Interviewer: The target is a GAF domain-containing protein from Boseongicola, possibly just one domain of it: MREGLINSAPARFDLGDLGLLDGASEREFEVITRTAGVVLQSSAALFCLLDEPRSSVFIRSRYIPRGSSLLPDKYAQHHSMFARIIERNKGVKITDLAEVAEFGEAFEPSVLPFKSALIEPVYGPAMEPIGCLAVLSNVPRKWAELERMELRDQAHLLSRYVLLRASLETLKRLSRERDALSKAQRYHN

The starting design is a 66-residue minibinder: MSEKYSKEELVEVISQHARIFKEKQGGNFSREDVRELFKLLVEELNLDISEEEIEEMVEKVLEKVR

A model of the two together, with the target as the first chain:
Amino acid sequence: MREGLINSAPARFDLGDLGLLDGASEREFEVITRTAGVVLQSSAALFCLLDEPRSSVFIRSRYIPRGSSLLPDKYAQHHSMFARIIERNKGVKITDLAEVAEFGEAFEPSVLPFKSALIEPVYGPAMEPIGCLAVLSNVPRKWAELERMELRDQAHLLSRYVLLRASLETLKRLSRERDALSKAQRYHN
Amino acid sequence: MSEKYSKEELVEVISQHARIFKEKQGGNFSREDVRELFKLLVEELNLDISEEEIEEMVEKVLEKVR
């Protein structure tokens, strides 16, 4: 049994190394994001990730049924509502974005043409908050607790697939260590 | 015999993540969580591993992370 990977598996995984920040299509992320948007009858749904090295928030997956291509793929982290919610590590119900002073400049109407939001964190392999799943409405909207619980369940599914990707990366590292050790033993023995 | 990934490596991967979850958050993967993760890994890697072998790996993870 190899011990080296345990010692080299820090509390935080690099999301870029997991392929989560490169924009490649992922069927499961798209399905879960769309399901959240459809079930909650929202104007849009977004799966967002913190890209800490680039100080930005990356939209990993989106569902916009009456779609606009005007939403950017990334937001500056220090001005992003999503970054602040992820850092707080709890879900948020926002009935009217125009009235939420707490997020101040984190929300710009010309960038996010929506008026209300329901947002739940998404977690990484060490159960650290790494992103969020948001549903957005183009009108102010009171969000029921049952709706928040439903969104949280979808966010948990996203967290499950993030854990899968981390597992695959860990597996690759174990395999590389196995091959390197086997090669070294052949040459020294 | 020349599989890209061994069953022992698969068990160790899931065990490492379960240990981190337990250590950092005080939580435990359920038996069904572990089973589903193995099924996803086997499918993603296109491995020839039976349902019985998956159950053996699940038991090993639960033993290691107890």

Where do they meet?

Designer: The binder's first two helices lie against a target helix running from Arg160 to Arg178, with exposed leucines between those arginines. The first also reaches target loops around Ala11 and Met127. Every structure here is computed, and every binding outcome is inferred from those structures, not measured.

Interviewer: What happens on changing the binder's glutamate 9 to phenylalanine?

Designer: The mutant is predicted to bind more weakly. Glu9, in the first helix, forms a salt bridge with target Arg178, which an uncharged ring cannot do. That may explain the loss, though the mutant has no reliable pose to inspect.

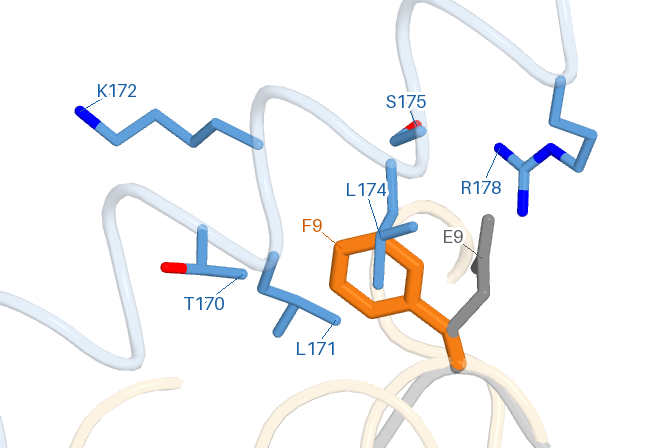
Glutamate 9 to phenylalanine, overlaid on the earlier pose near target Leu174 and Arg178, with the old side chain gray, the new one orange and target residues blue. These views use one predicted model apiece and draw its polar contacts as dashes; a bond that most other predictions lack is treated as absent in the text.

Interviewer: And isoleucine 20 to alanine, farther along that helix?

Designer: This is predicted to strengthen binding, so it becomes the working design. Ile20 rests against target Ala126, which alanine only grazes, while binder His17 gains a hydrogen bond to target Ser167. Less bulk may let the helix settle more comfortably.

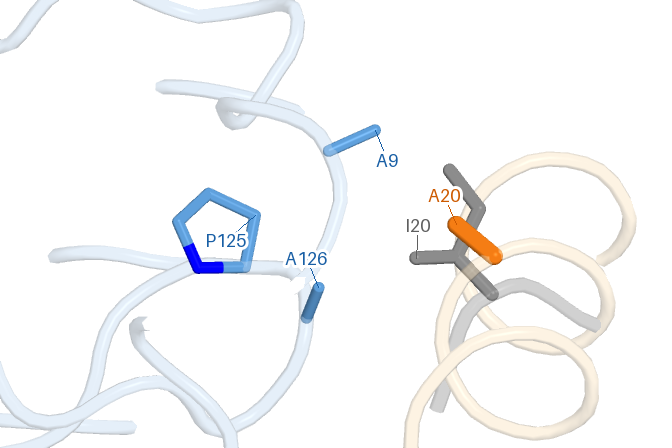
Isoleucine 20 to alanine, beside target Pro125 and Ala126.

Interviewer: What about leucine 10 to valine?

Designer: Predicted binding is about the same, and Leu10 stays. Either hydrophobic side chain reaches target Leu171. Binder Gln16 gains hydrogen bonds to the backbone of target Ser8 and Ala9, while binder Glu36 loses its salt bridge to target Arg160, so the changes may offset each other.

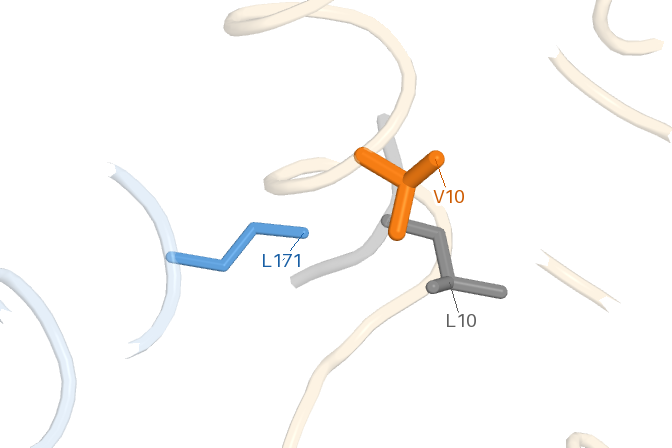
Leucine 10 to valine, beside target Leu171.

Interviewer: Suppose we combine lysine 24 to aspartate, aspartate 33 to glutamate, glutamate 36 to tyrosine and leucine 41 to phenylalanine.

Designer: The modelled interaction gets weaker, and the set is dropped. In the working design, Lys24 touches target Ala126, while on the second helix Asp33 and Glu36 pair with target Arg160 and Leu41 meets target Leu164 and Leu168. The mutant's placement is uncertain, and no single mutation can be blamed.

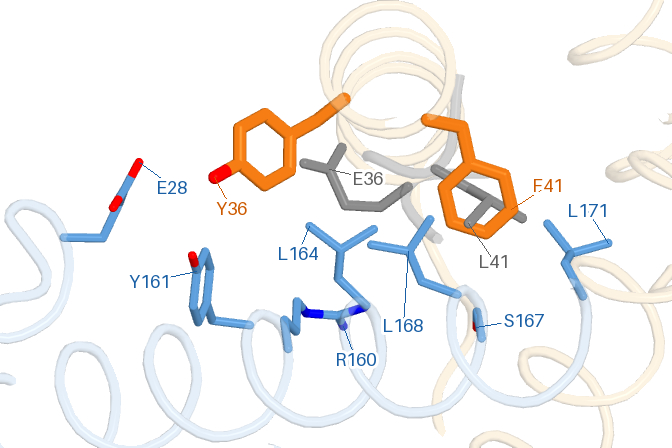
Leucine 41 to phenylalanine and glutamate 36 to tyrosine, with target Arg160, Leu164 and Leu168.

Interviewer: How about glutamine 16 to valine, histidine 17 to phenylalanine, phenylalanine 21 to tryptophan and leucine 40 to valine?

Designer: Together they are predicted to weaken binding. The pose shifts: Val16 meets target Thr170, Trp21 trades target Met127 for Ala126 and Glu128, and Val40 trades target Leu164 for Arg160 and Leu163. Phe17 occupies the histidine's site but cannot make its hydrogen bonds to target Ser167. That is one possible cost among several, and none of these mutations is kept.

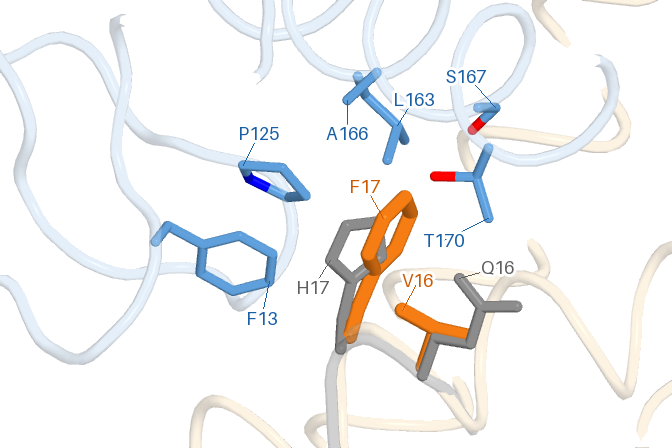
Histidine 17 to phenylalanine and glutamine 16 to valine, with the old binder overlaid on the new pose near target Phe13, Ser167 and Thr170.

Interviewer: What does glutamate 36 to tyrosine do alone?

Designer: It is predicted to weaken binding, so Glu36 remains. Glutamate lies against target Arg160 and pairs with its charge, whereas tyrosine hardly reaches it. The salt bridge may not be the whole explanation, since the Val10 mutant loses it without a net predicted cost.

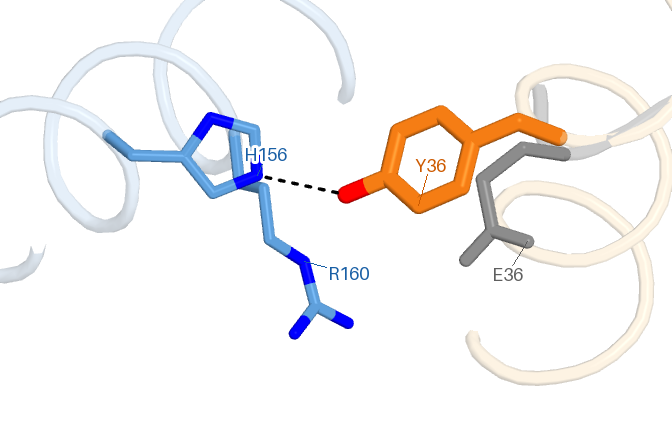
Glutamate 36 to tyrosine, with the old binder overlaid on the new pose near target His156 and Arg160.

Interviewer: Take glycine 27 to valine, aspartate 33 to glycine, leucine 41 to isoleucine and glutamate 44 to alanine.

Designer: This mutant is expected to bind more weakly and is set aside. Loop position 27 makes no lasting target contact either way. Gly33 gives up the salt bridge to target Arg160, Ile41 moves from target Leu164 and Leu168 to Ser167, and Ala44 keeps Leu164 but loses Leu168. Thinner coverage of those leucines could contribute, as could a flexible glycine within a helix.

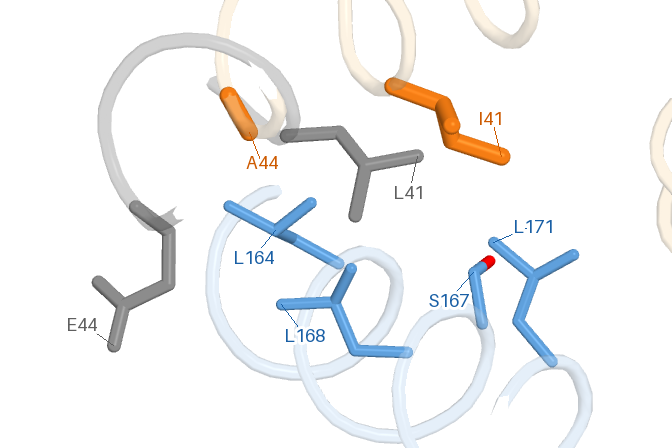
Leucine 41 to isoleucine and glutamate 44 to alanine, with target Leu164, Ser167 and Leu168.

Interviewer: And leucine 37 to alanine?

Designer: The modelled interaction gets much weaker, so Leu37 stays. From the second helix it presses against target Leu163, and a lone methyl group probably leaves that space unfilled. With no dependable pose for the mutant, that remains an inference.

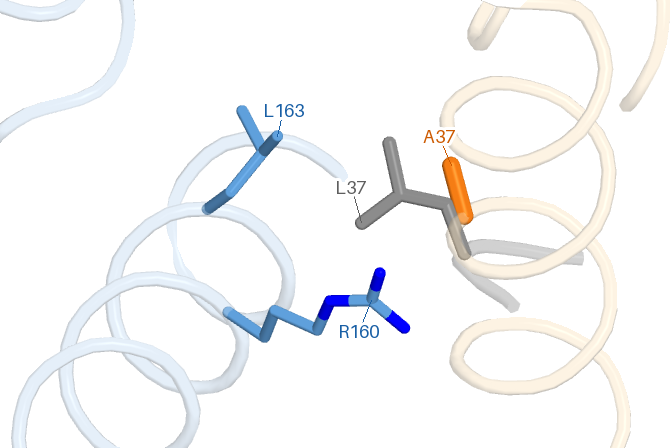
Leucine 37 to alanine, overlaid on the earlier pose near target Arg160 and Leu163.

Interviewer: What comes of lysine 24 to tyrosine?

Designer: Predicted binding is essentially unchanged, and the working design keeps lysine. Both side chains lean on target Ala126. Binder Leu40 picks up target Arg160, but binder Asp33 loses its salt bridge there and other packing slips, so the ring brings no evident advantage.

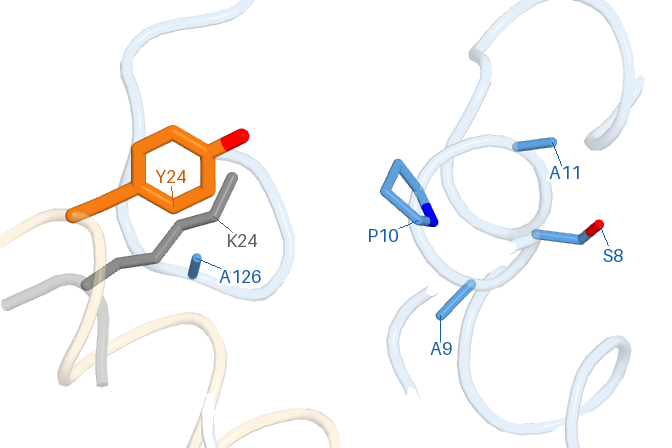
Lysine 24 to tyrosine, near target Pro10, Ala11 and Ala126.

Interviewer: Consider glutamate 3 to serine, aspartate 33 to leucine, glutamate 36 to glutamine and leucine 41 to phenylalanine.

Designer: The combination is predicted to weaken binding and is not kept. Position 3, in the opening loop, stays clear of the target. Leu33 touches target Arg160 and Gln36 hydrogen-bonds to it, but both salt bridges disappear. Phe41 keeps the leucine's contacts and adds target Ser167. The lost charge pairing is a plausible cause, though it is not isolated.

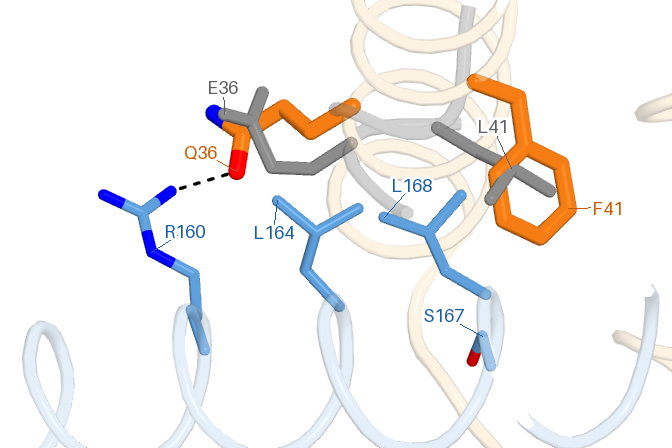
Leucine 41 to phenylalanine and glutamate 36 to glutamine, with target Arg160, Leu164 and Leu168.

Interviewer: What about histidine 17 to alanine?

Designer: That mutant is predicted to bind more weakly, and His17 stays. Its ring nestles among target Phe13, Leu163, Ala166 and Ser167, hydrogen-bonding to the serine. Alanine offers neither the bulk nor the polar atoms, which may be why no convincing pose emerges.

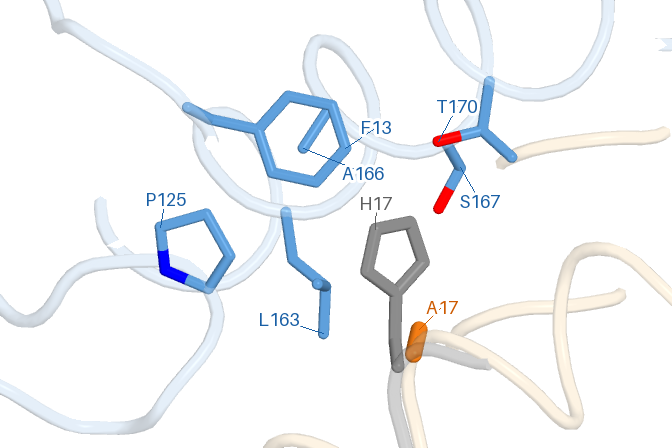
Histidine 17 to alanine, overlaid on the earlier pose near target Phe13, Leu163 and Ser167.

Interviewer: And glutamine 25 to tyrosine?

Designer: The modelled interaction gets weaker, so glutamine remains. At the end of the first helix, Gln25 hydrogen-bonds to the backbone of target Ala126 and lies against Met127. A rigid ring may fit that loop poorly, but the mutant's pose is too uncertain to tell.

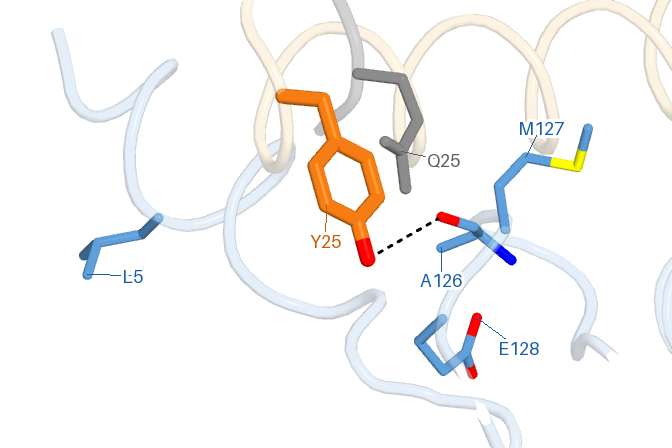
Glutamine 25 to tyrosine, beside target Ala126, Met127 and Glu128.

Interviewer: How does valine 13 to alanine fare?

Designer: It is predicted to bind much more tightly and becomes the working design. Val13 faces target Ser167, Thr170 and Leu171, and alanine keeps the latter two. Binder His17 switches its hydrogen bonding from target Ser167 to Thr170 and the Ala166 backbone, and binder Glu9 gains packing against target Arg178. A smaller side chain that also favors helices may let the two helices fit better, even though binder Glu36 loses its salt bridge.

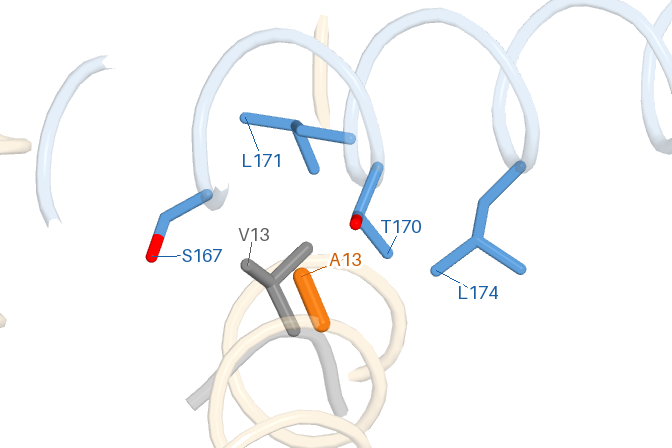
Valine 13 to alanine, facing target Ser167, Thr170 and Leu171.

Interviewer: Now alanine 13 to histidine, glutamine 16 to threonine, leucine 37 to serine and leucine 45 to threonine?

Designer: Predicted binding becomes far weaker, and all are discarded. In the working design, Ala13 sits against target Thr170 and Leu171, Gln16 hydrogen-bonds to target Arg173, and Leu37 and Leu45 cover target Leu163, Leu164 and Leu168. Crowding at 13 and lost hydrophobic cover would fit the earlier mutants, but there is no trustworthy pose and the effects cannot be separated.

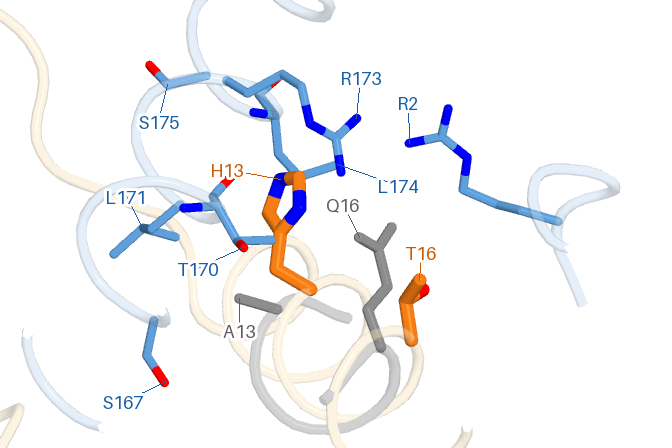
Alanine 13 to histidine and glutamine 16 to threonine, overlaid on the earlier pose near target Thr170, Leu171 and Arg173.

Interviewer: What about glutamine 25 to asparagine?

Designer: This is predicted to weaken binding, so Gln25 stays. Asparagine gains a hydrogen bond to the backbone of target Ala126, but both it and binder Phe29 lose contact with target Met127. Taken with the tyrosine mutant, this suggests that glutamine's length and flexibility suit the loop.

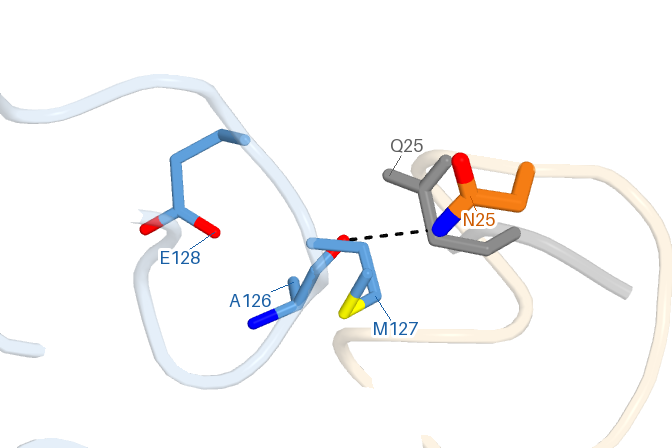
Glutamine 25 to asparagine, beside target Ala126 and Met127.

Interviewer: And arginine 19 to leucine, phenylalanine 21 to tyrosine, leucine 37 to histidine and glutamate 44 to phenylalanine?

Designer: The modelled interaction gets stronger, making this the working design. Arg19 has no stable target contact, whereas Leu19 lies along target Ser8, Ala9 and Pro10. Tyr21 adds target Ala126 to its Met127 contact. His37 gives up target Leu164 but keeps Leu163 and hydrogen-bonds to Ser167, while Phe44 covers both Leu164 and Leu168. Binder Gln25 also trades its packing for hydrogen bonds to the backbone of target Ala126 and Met127. Broader hydrophobic coverage probably helps, but the credit belongs to the set.

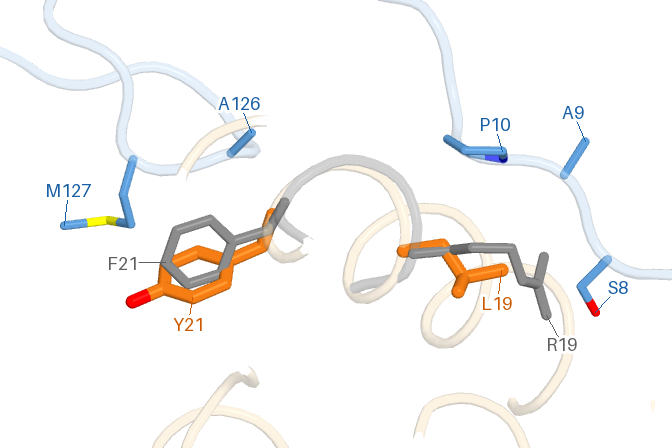
Arginine 19 to leucine and phenylalanine 21 to tyrosine, with the old binder overlaid on the new pose near target Pro10, Ala126 and Met127.

Interviewer: What does lysine 24 to tyrosine do in this setting?

Designer: Here it is predicted to weaken binding, so lysine stays. Lys24 now touches target Ala126 and Glu128, while tyrosine keeps Glu128 and swaps Ala126 for Pro129. Losing Ala126, or a positive charge near the glutamate, could explain why a previously neutral mutation now carries a cost.

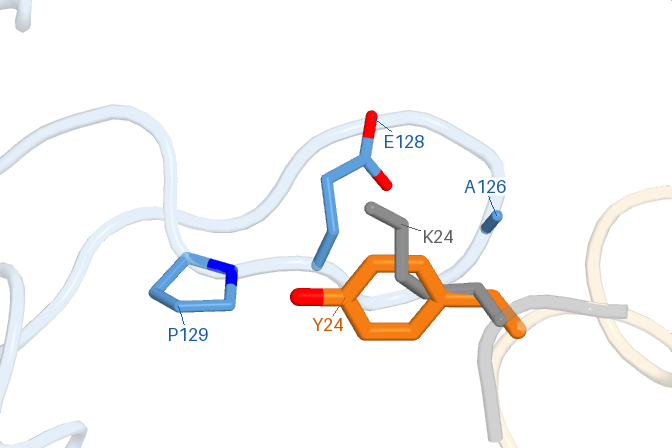
Lysine 24 to tyrosine, near target Ala126, Glu128 and Pro129.

Interviewer: Which design comes out best overall?

Designer: The one carrying Ala13, Leu19, Ala20, Tyr21, His37 and Phe44. It has a confidently modelled interface and is predicted to bind far more tightly than the start: MSEKYSKEELVEAISQHALAYKEKQGGNFSREDVREHFKLLVEFLNLDISEEEIEEMVEKVLEKVR

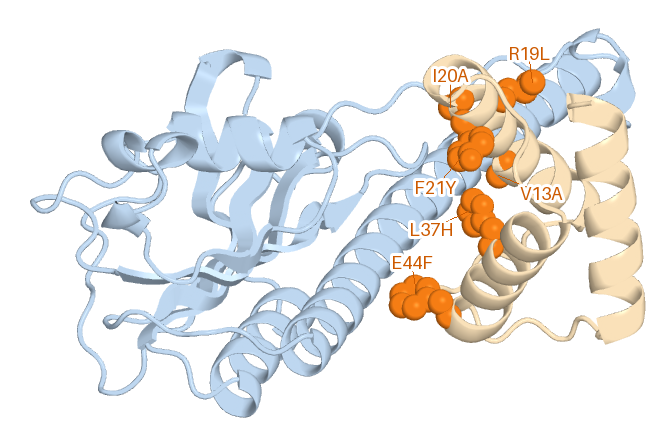
The final complex, with the target pale blue, the binder pale orange and side chains that differ from the start as orange spheres.

Interviewer: So what does this target want from a binder?

Designer: The predictions favor a first helix with alanine at 13, facing target Thr170 and Leu171, and at 20, near target Ala126. Between them, His17 supplies both bulk and hydrogen bonding beside target Phe13, Ser167 and Thr170. Toward the ends, they favor Glu9 paired with target Arg178, and Lys24 and Gln25 against the target loop from Ala126 to Glu128.

The second helix appears to need substantial side chains over target Leu163, Leu164 and Leu168: leucine or histidine at 37, with hydrophobic residues at 40, 44 and 45 in the best design. Leu19, Tyr21, His37 and Phe44 are supported only as a group. Acidic partners for target Arg160 may help earlier designs, but the final interface does without those salt bridges.

The predictions argue against bulk at 13 and 20, alanine at 17 or 37, asparagine at 25, and aromatic replacements at 9, 25 or 36.